Student: The target is a nucleotidyl transferase AbiEii/AbiGii toxin family protein from Burkholderiales.

Target sequence: MSRNIAASVRARLKNMISPAADFNLLTTRFGLERLLYRLSISRHGQSFLLKGALLFTLWYQDRQRPTRDVDLLACSPTDVDHLVALFREVCEMDVDDGVSFDPESVRGVGLNTAKAGVVRITLLGDLARARLPIQIDIGHGDAVTPGPMSVTFPCLLDDLPPPRLMAYPKPTVIAEKLHAIWSHGMTNTRMKDFYDLDILLHDEEIDVAELHPAIEATFANRGTSPPSALGGALPVGLTEAFGQHPIKASMWAAFLKKNHVPPTPFVEVIERLVVSLRRLSVL

Starting minibinder sequence: SNKEKKKKLVESLVKGIFKFANSDDPKFEEQAQELARSLLKIYLQFMETGGKDKERVKELIQEAREKDFDPENKKKANKFLDKVEKELDKVEN

The two are predicted to dock like this:
């Protein structure tokens, strides 16, 4: 029974292959979607908020970059052993969608240092003999402003039930990426944040009245002076010098190539971000 | 030549920055990002002075060694930082 469904799903995903989405990308996205669905209908479905790169699948389907990772915020602190047991429970759920998840493959480790309190869960799925390694990073303690949002995560196959989850709102996602730029300054190596902000800050649905409190809450939660403390000056990570630096240009070019995005000069992205942030009265 | 020694150090720093910024090792990934930022700080300091302030660069190397890494990750970080420091020592002021 489930083997016939798995073969059908695999064939349907193969029919979706395009220059923008190879089979590995499609099976990875399907595995993440089906794990999120099991989580969403489990007794733990309200214990987490969806965050990170998968939100771009929800918001900006034609401009997303590939991701293999799930990022979640736990609504309350928890430990590694509890999370391993929780995800074994999720893996044991039998849903007629062609994917199996191996409960015995679930591993957890606490991450140290810069991500103190983050637990990384790894597990293995299977779809018609295609192996689906999944990584889930689970944090706690972030400021979420204005508050969690109910979302329906999109399905690759239109006849499957979608995950219905709580998630980060766009203002919080923007605030966190801005915080990374402010806090790392000239040493910032996170090229993905510049790419993601270039999309987010041009989203006409962004409400300035919600954005400013989200920035204040996130920066205060992280112990970082807010953008207003610069009195209109640019943070180091948004200066022309940062955008023109040869190593930053090289890192940016490598990021675009890795993600199959047409080349653009990094300094032009920096300029667009500054213009957008001034229009939004953040700078 | 001194130019070749400076070039070798710069190449090692750049390779390390890219390697650690893009680490796939799940036990190291986040601490690798921190090492990448430390190496970038070292690179920027070295380039700013044209290699003429080796004392400051050595201070930044020591700061990187003092990061609170897990023991196995600390071993990886120190091995790379040892390489960087040896190459720096060959550079003339």
């Amino acid at each position: 029974m489930s083997r016939n469904i798995a073969a059908s799903v695999r064939a349907r995903l193969k029919n979706m292959i395009s220059p923008a989405a190879d089979f590995n990308l499609l099976t990875t996205r399907f595995g993440l979607e089906r794990l999120l669905y099991r989580l969403s209908i489990s007794r733990h479905g309200q214990s987490f908020l969806l965050k990170g790169a998968l939100l771009f699948t929800l918001w900006y389907q034609d401009r997303q970059r590939p991701t293999r990772d799930v990022d979640l915020l736990a609504c309350s602190p928890t430990d590694v052993d509890h999370l391993v047991a929780l995800f074994r429970e999720v893996c044991e759920m039998d849903v007629d969608d062609g994917v199996s998840f191996d409960p015995e493959s679930v591993r957890g480790v606490g991450l140290n240092t810069a991500k103190a309190g983050v637990v990384r869960i790894t597990l293995l799925g299977d779809l018609a003999r295609a192996r689906l390694p999944i990584q889930i990073d689970i944090g706690h303690g972030d400021a979420v402003t204005p508050g969690p949002m109910s979302v329906t995560f999109p399905c690759l196959l239109d006849d499957l039930p979608p995950p219905r989850l709580m998630a980060y709102p766009k203002p919080t996602v923007i605030a966190e990426k801005l915080h990374a730029i402010w806090s790392h300054g000239m040493t910032n190596t996170r090229m993905k944040d510049f790419y993601d902000l270039d999309i987010l800050l041009h989203d006409e649905e962004i409400d300035v009245a919600e954005l400013h409190p989200a920035i204040e809450a996130t920066f205060a939660n992280r112990g970082t002076s807010p953008p207003s403390a610069l009195g209109g000056a640019l943070p180091v990570g948004l200066t022309e010098a940062f955008g023109q630096h040869p190593i930053k240009a090289s890192m940016w070019a490598a990021f675009l190539k890795k993600n199959h995005v047409p080349p653009t000069p990094f300094v032009e992205v920096i300029e667009r971000l500054v213009v957008s942030l001034r229009r939004l009265s953040v700078l | 030549s001194n130019k070749e020694k400076k070039k070798k150090l710069v190449e090692s720093l750049v390779k390390g920055i890219f390697k650690f910024a893009n680490s796939d090792d799940p036990k190291f990934e986040e601490q690798a990002q921190e090492l990448a930022r430390s190496l970038l700080k070292i690179y920027l300091q070295f380039m700013e002075t044209g290699g003429k302030d080796k004392e400051r660069v050595k201070e930044l190397i020591q700061e990187a060694r003092e990061k609170d890494f897990d023991p196995e990750n600390k071993k990886k970080a120190n091995k790379f930082l040892d390489k960087v420091e040896k190459e720096l020592d060959k550079v003339e002021n």

Tutor: Every structure and binding effect we discuss is a computed prediction, not a measurement.

Student: Explain what E34Y+Y43S in the binder does to binding.

Tutor: It is predicted to impair binding, so the starting design remains our reference. On the binder's second helix, E34 has no steady partner, while Y43 rests against target I247. Serine probably sacrifices that hydrophobic contact, but the mutant cannot be placed reliably, and neither mutation is tested alone.

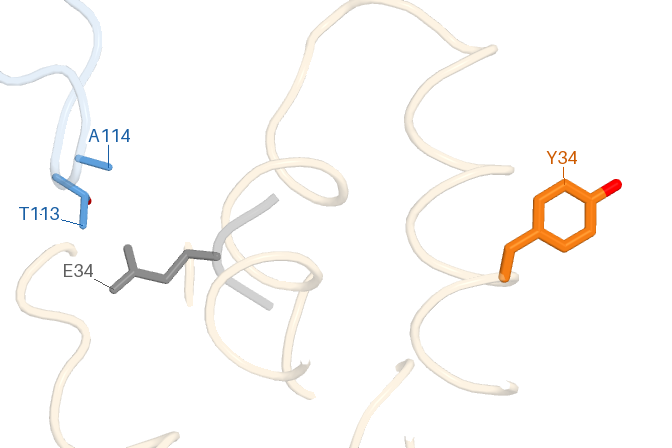
E34Y overlaid on the reference pose near target T113 and A114, with the old side chain gray, the new one orange and target residues blue. These views use one predicted model apiece and draw its polar contacts as dashes; only those that persist from model to model count as bonds in the text.

Student: Could E29F+D68H cost the binder some of its grip?

Tutor: Yes, the predicted grip loosens. Binder E29, on the second helix, lies near the like-charged target D69, and binder loop residue D68 grazes target T113. Removing a repulsion sounds helpful, but the mutant's placement is uncertain, leaving the loss unexplained.

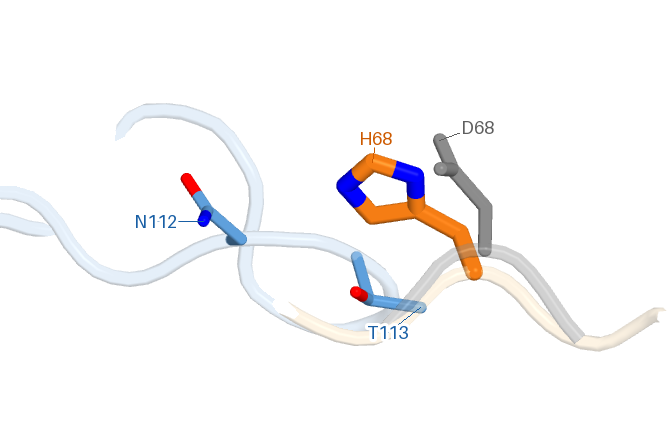
D68H overlaid on the reference pose beside target N112 and T113.

Student: Relative to the reference, would E34L be expected to raise or lower binding?

Tutor: Neither, most likely. The glutamate has no stable contact to lose, and without a dependable pose I cannot say whether leucine finds one.

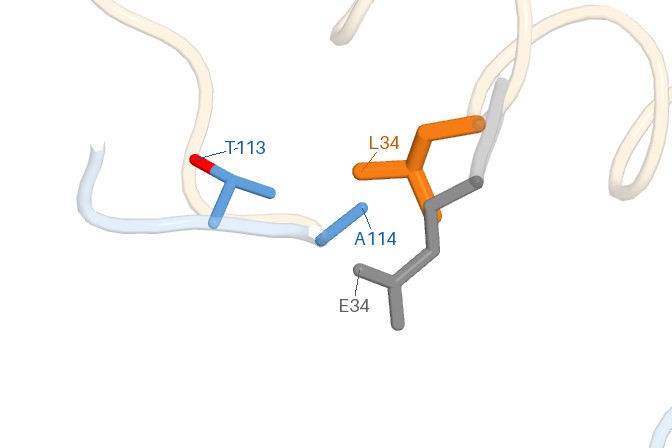
E34L beside target T113 and A114.

Student: Assume E30N+L44K is introduced. Is binding predicted to drop?

Tutor: Yes, it is. On the reference's second helix, E30 brushes target K115 and L44 leans on target M186. A charged lysine may suit that greasy neighbor poorly, though the pose is unreliable and E30N could contribute.

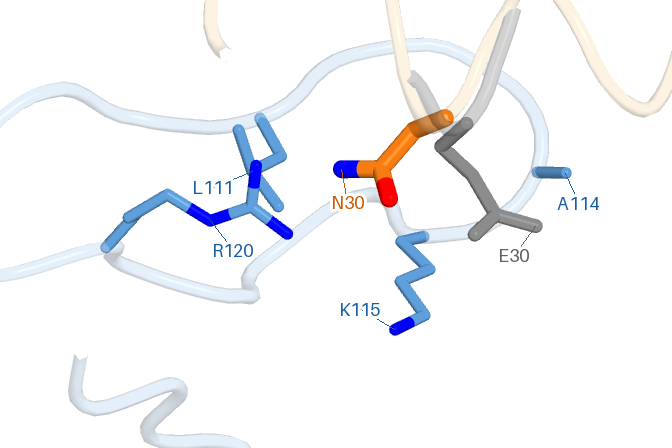
E30N overlaid on the reference pose among target L111, A114, K115 and R120.

Student: What does I17W+E34Y do to binding?

Tutor: It impairs predicted binding. I17, on the binder's first helix, nestles against target I247 and M251, where tryptophan may be too bulky. However, the mutant's position is unresolved, and E34Y also appears in an earlier weaker pair.

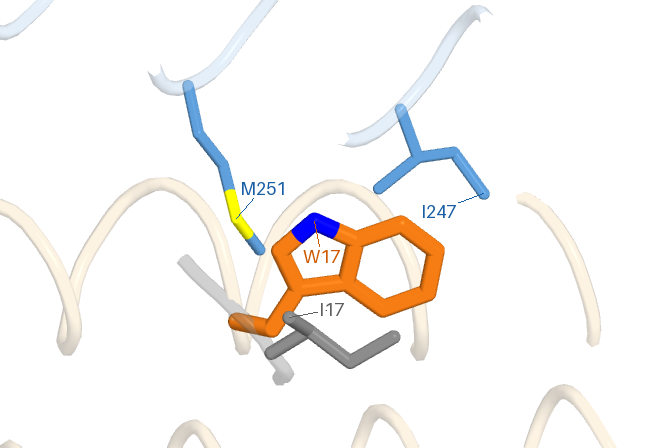
I17W beside target I247 and M251.

Student: Could L40M loosen the grip?

Tutor: No, the modelled grip tightens greatly, and this mutant becomes the reference. On the second helix, leucine touches target T187 and I247; methionine touches T187, T189 and K248, while binder I17 loses contact with target I247. A flexible, unbranched chain plausibly fits better between the target's loop and helix.

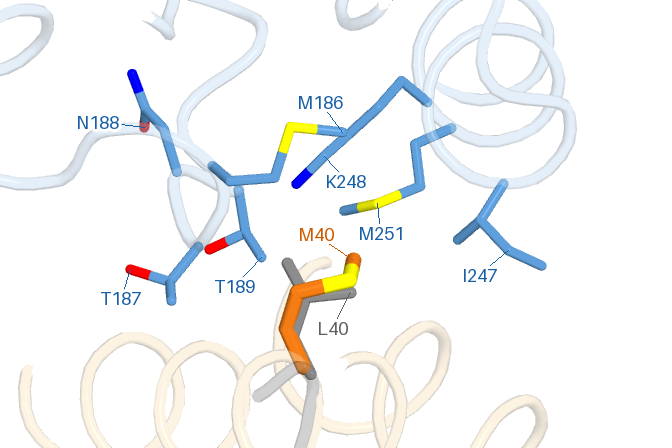
L40M among target T187, T189, I247 and K248.

Student: Against this new reference, should K41S raise or lower binding?

Tutor: Neither, by prediction, so it is not kept. Binder K41, on the second helix, lies against target T187, which serine hardly reaches. That contact seems to contribute little.

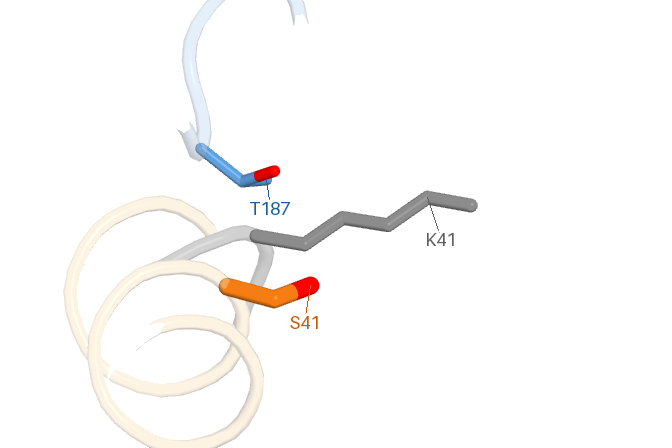
K41S beside target T187.

Student: Suppose K41R goes in instead. Is binding predicted to drop?

Tutor: No, it is predicted to stay level. Arginine preserves both the positive charge and the contact with target T187, offering nothing evidently new. Lysine stays.

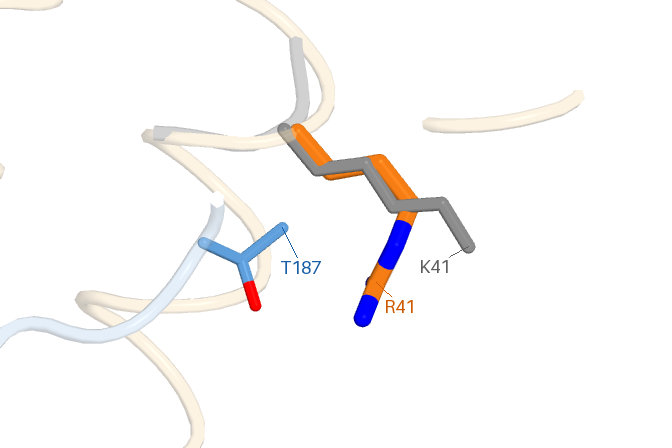
K41R beside target T187.

Student: Explain the effect of L9F+F18V.

Tutor: It greatly enhances predicted binding, and both first-helix mutations join the reference. Binder position 9 has no steady target contact either way, and V18 retains phenylalanine's contacts with target S250 and M251. Binder I17 regains target I247, binder A21 meets target M251, and binder N22 hydrogen-bonds to that methionine's backbone, although M40 loses target K248. The smaller valine may let the helix settle closer, but L9F could also act from within the binder.

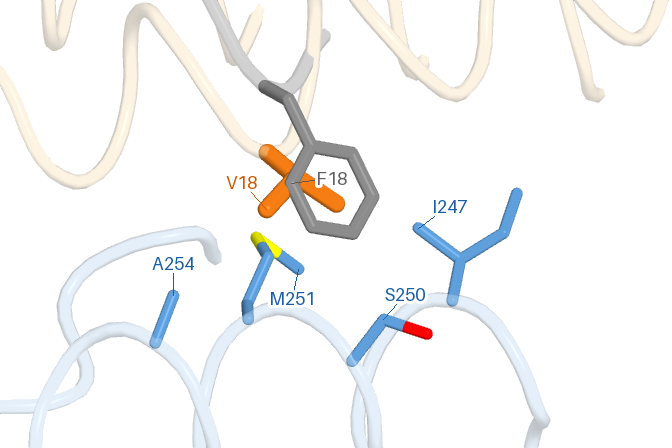
F18V among target I247, S250, M251 and A254.

Student: Could N22Q+D24L cost some grip?

Tutor: Yes, the computed grip loosens. On the binder's first helix, Q22 keeps asparagine's hydrogen bonds to the target backbone at M251 and F255, and adds contact with target K258. Binder loop position 24 only skims K258 either way, and binder E29 gains a salt bridge to target K192. These contacts do not explain the decline.

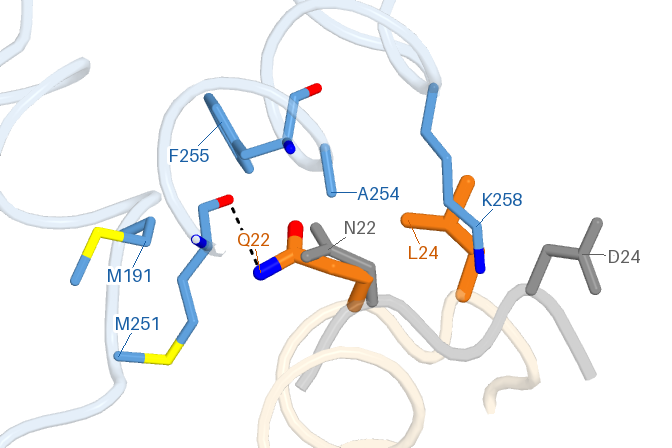
N22Q+D24L near target M251, A254, F255 and K258.

Student: Would you expect N22H+E34R to raise or lower binding?

Tutor: Lower it sharply, the predictions say. Histidine keeps the hydrogen bond to target M251's backbone but loses the one to F255. Binder V18 and A21 lose target S250 and M251, respectively, suggesting that the ring unsettles the first helix. R34, which grazes target N112 instead of T113 and A114, may share the blame.

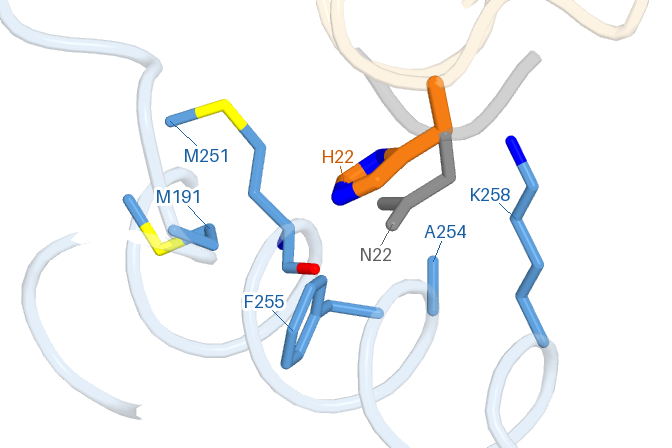
N22H near target M251, A254, F255 and K258.

Student: Assume L13I+R37E is introduced. Does predicted binding fall?

Tutor: No, it stays level, and the reference stands. Binder position 13, on the first helix, has no lasting target contact either way. On the second, R37 rests against target H184 and T189, whereas glutamate hydrogen-bonds to H184 and T187. This polar patch apparently tolerates either charge.

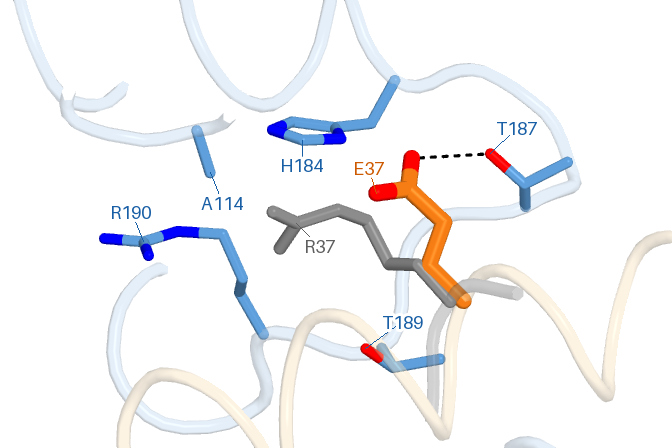
R37E near target H184, T187 and T189.

Student: What does N22W+Q33S do?

Tutor: It severely impairs modelled binding. Tryptophan lies against target F255 and K258 but makes neither of asparagine's bonds to the backbone. On the second helix, the shorter S33 loses glutamine's hydrogen bond to target T189. Either loss could matter.

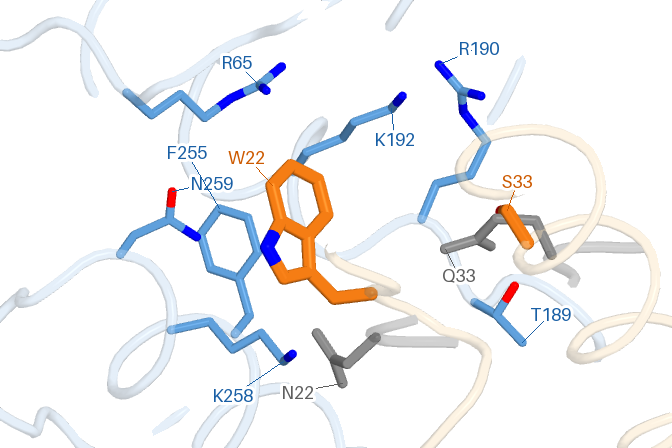
N22W+Q33S near target T189, R190, F255 and K258.

Student: Could D24N+D68G weaken the hold?

Tutor: No, the predicted hold stays as before, and neither loop mutation is kept. N24 makes fuller contact with target K258, while glycine gives up most of aspartate's contact with target N112. The effects may be small or may cancel.

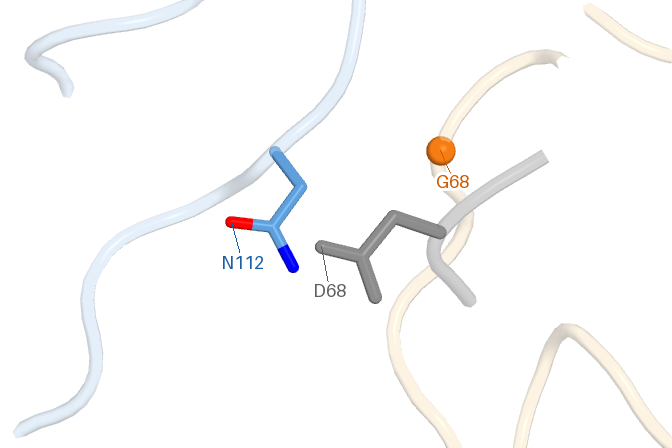
D68G beside target N112.

Student: Relative to the reference, would Q33H+R37S raise or lower binding?

Tutor: Neither, by prediction, so the reference is unchanged. Histidine keeps the hydrogen bond to target T189, adds one to its backbone and touches target R190. Serine trades arginine's contacts for hydrogen bonds to target T187. Different polar arrangements seem to serve this loop equally well.

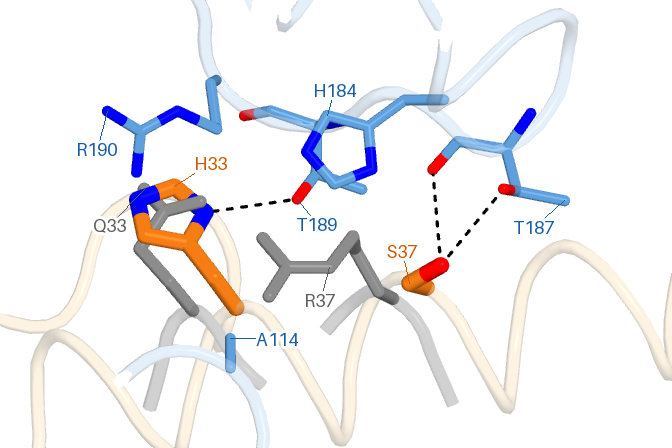
Q33H+R37S near target H184, T187, T189 and R190.

Student: Suppose E30Y+M40Q is introduced. Is binding predicted to drop?

Tutor: No, it is predicted to hold steady, and the pair is set aside. Tyrosine keeps contact with target K115, reaches L111 and hydrogen-bonds to N112. Glutamine, unbranched like methionine, loses target I247 but hydrogen-bonds to K248 and the backbone of T187. New polar contacts may offset lost hydrophobic packing.

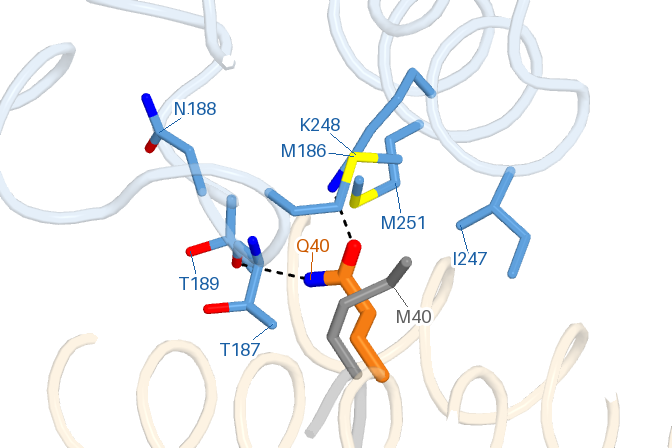
M40Q among target T187, T189, I247 and K248.

Student: Explain what V14A+E30D does to binding.

Tutor: It enhances predicted binding, and both mutations are kept. On the first helix, A14 touches target I247 as valine does. Where glutamate simply rests against target K115, aspartate forms salt bridges with K115 and R120, despite the target's like-charged D137 nearby. Binder E34 also gains hydrogen bonds to target T113 and the backbone of A114. The shorter acid may place its charge better, though V14A could contribute.

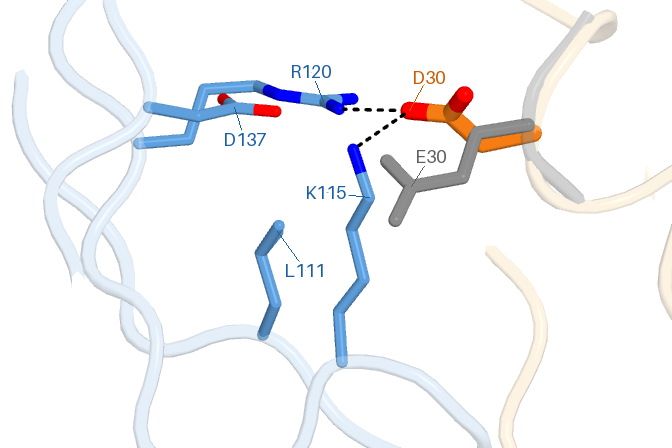
E30D among target L111, K115, R120 and D137.

Student: Which design comes out best overall?

Tutor: The one carrying L9F+V14A+F18V+E30D+L40M, predicted to bind far better than the start, with a confidently modelled interface.

Its sequence: SNKEKKKKFVESLAKGIVKFANSDDPKFEDQAQELARSLMKIYLQFMETGGKDKERVKELIQEAREKDFDPENKKKANKFLDKVEKELDKVEN

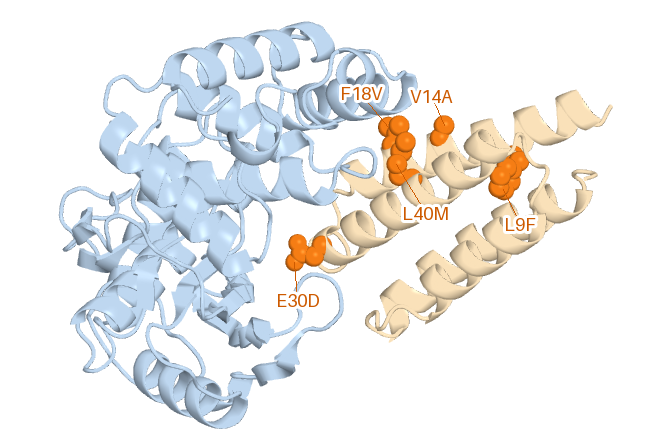
The final complex, with the target pale blue, the binder pale orange and side chains that differ from the start as orange spheres.

Student: What does this target want from a binder?

Tutor: The predictions favor modest hydrophobic side chains at binder positions 14, 17, 18 and 21, facing the target helix around I247 and M251, with asparagine at 22 bonding to its backbone. On the binder's second helix, they favor methionine at 40, the only gain traced to a single mutation, and aspartate at 30 facing target K115 and R120. Polar residues at binder positions 33 and 37 suit the target's T187 and T189, while binder position 41 is tolerant.

They disfavor enlarging binder I17 or N22, or replacing binder Y43 with a small polar residue or L44 with a charged one, although each of those warnings rests on paired mutations.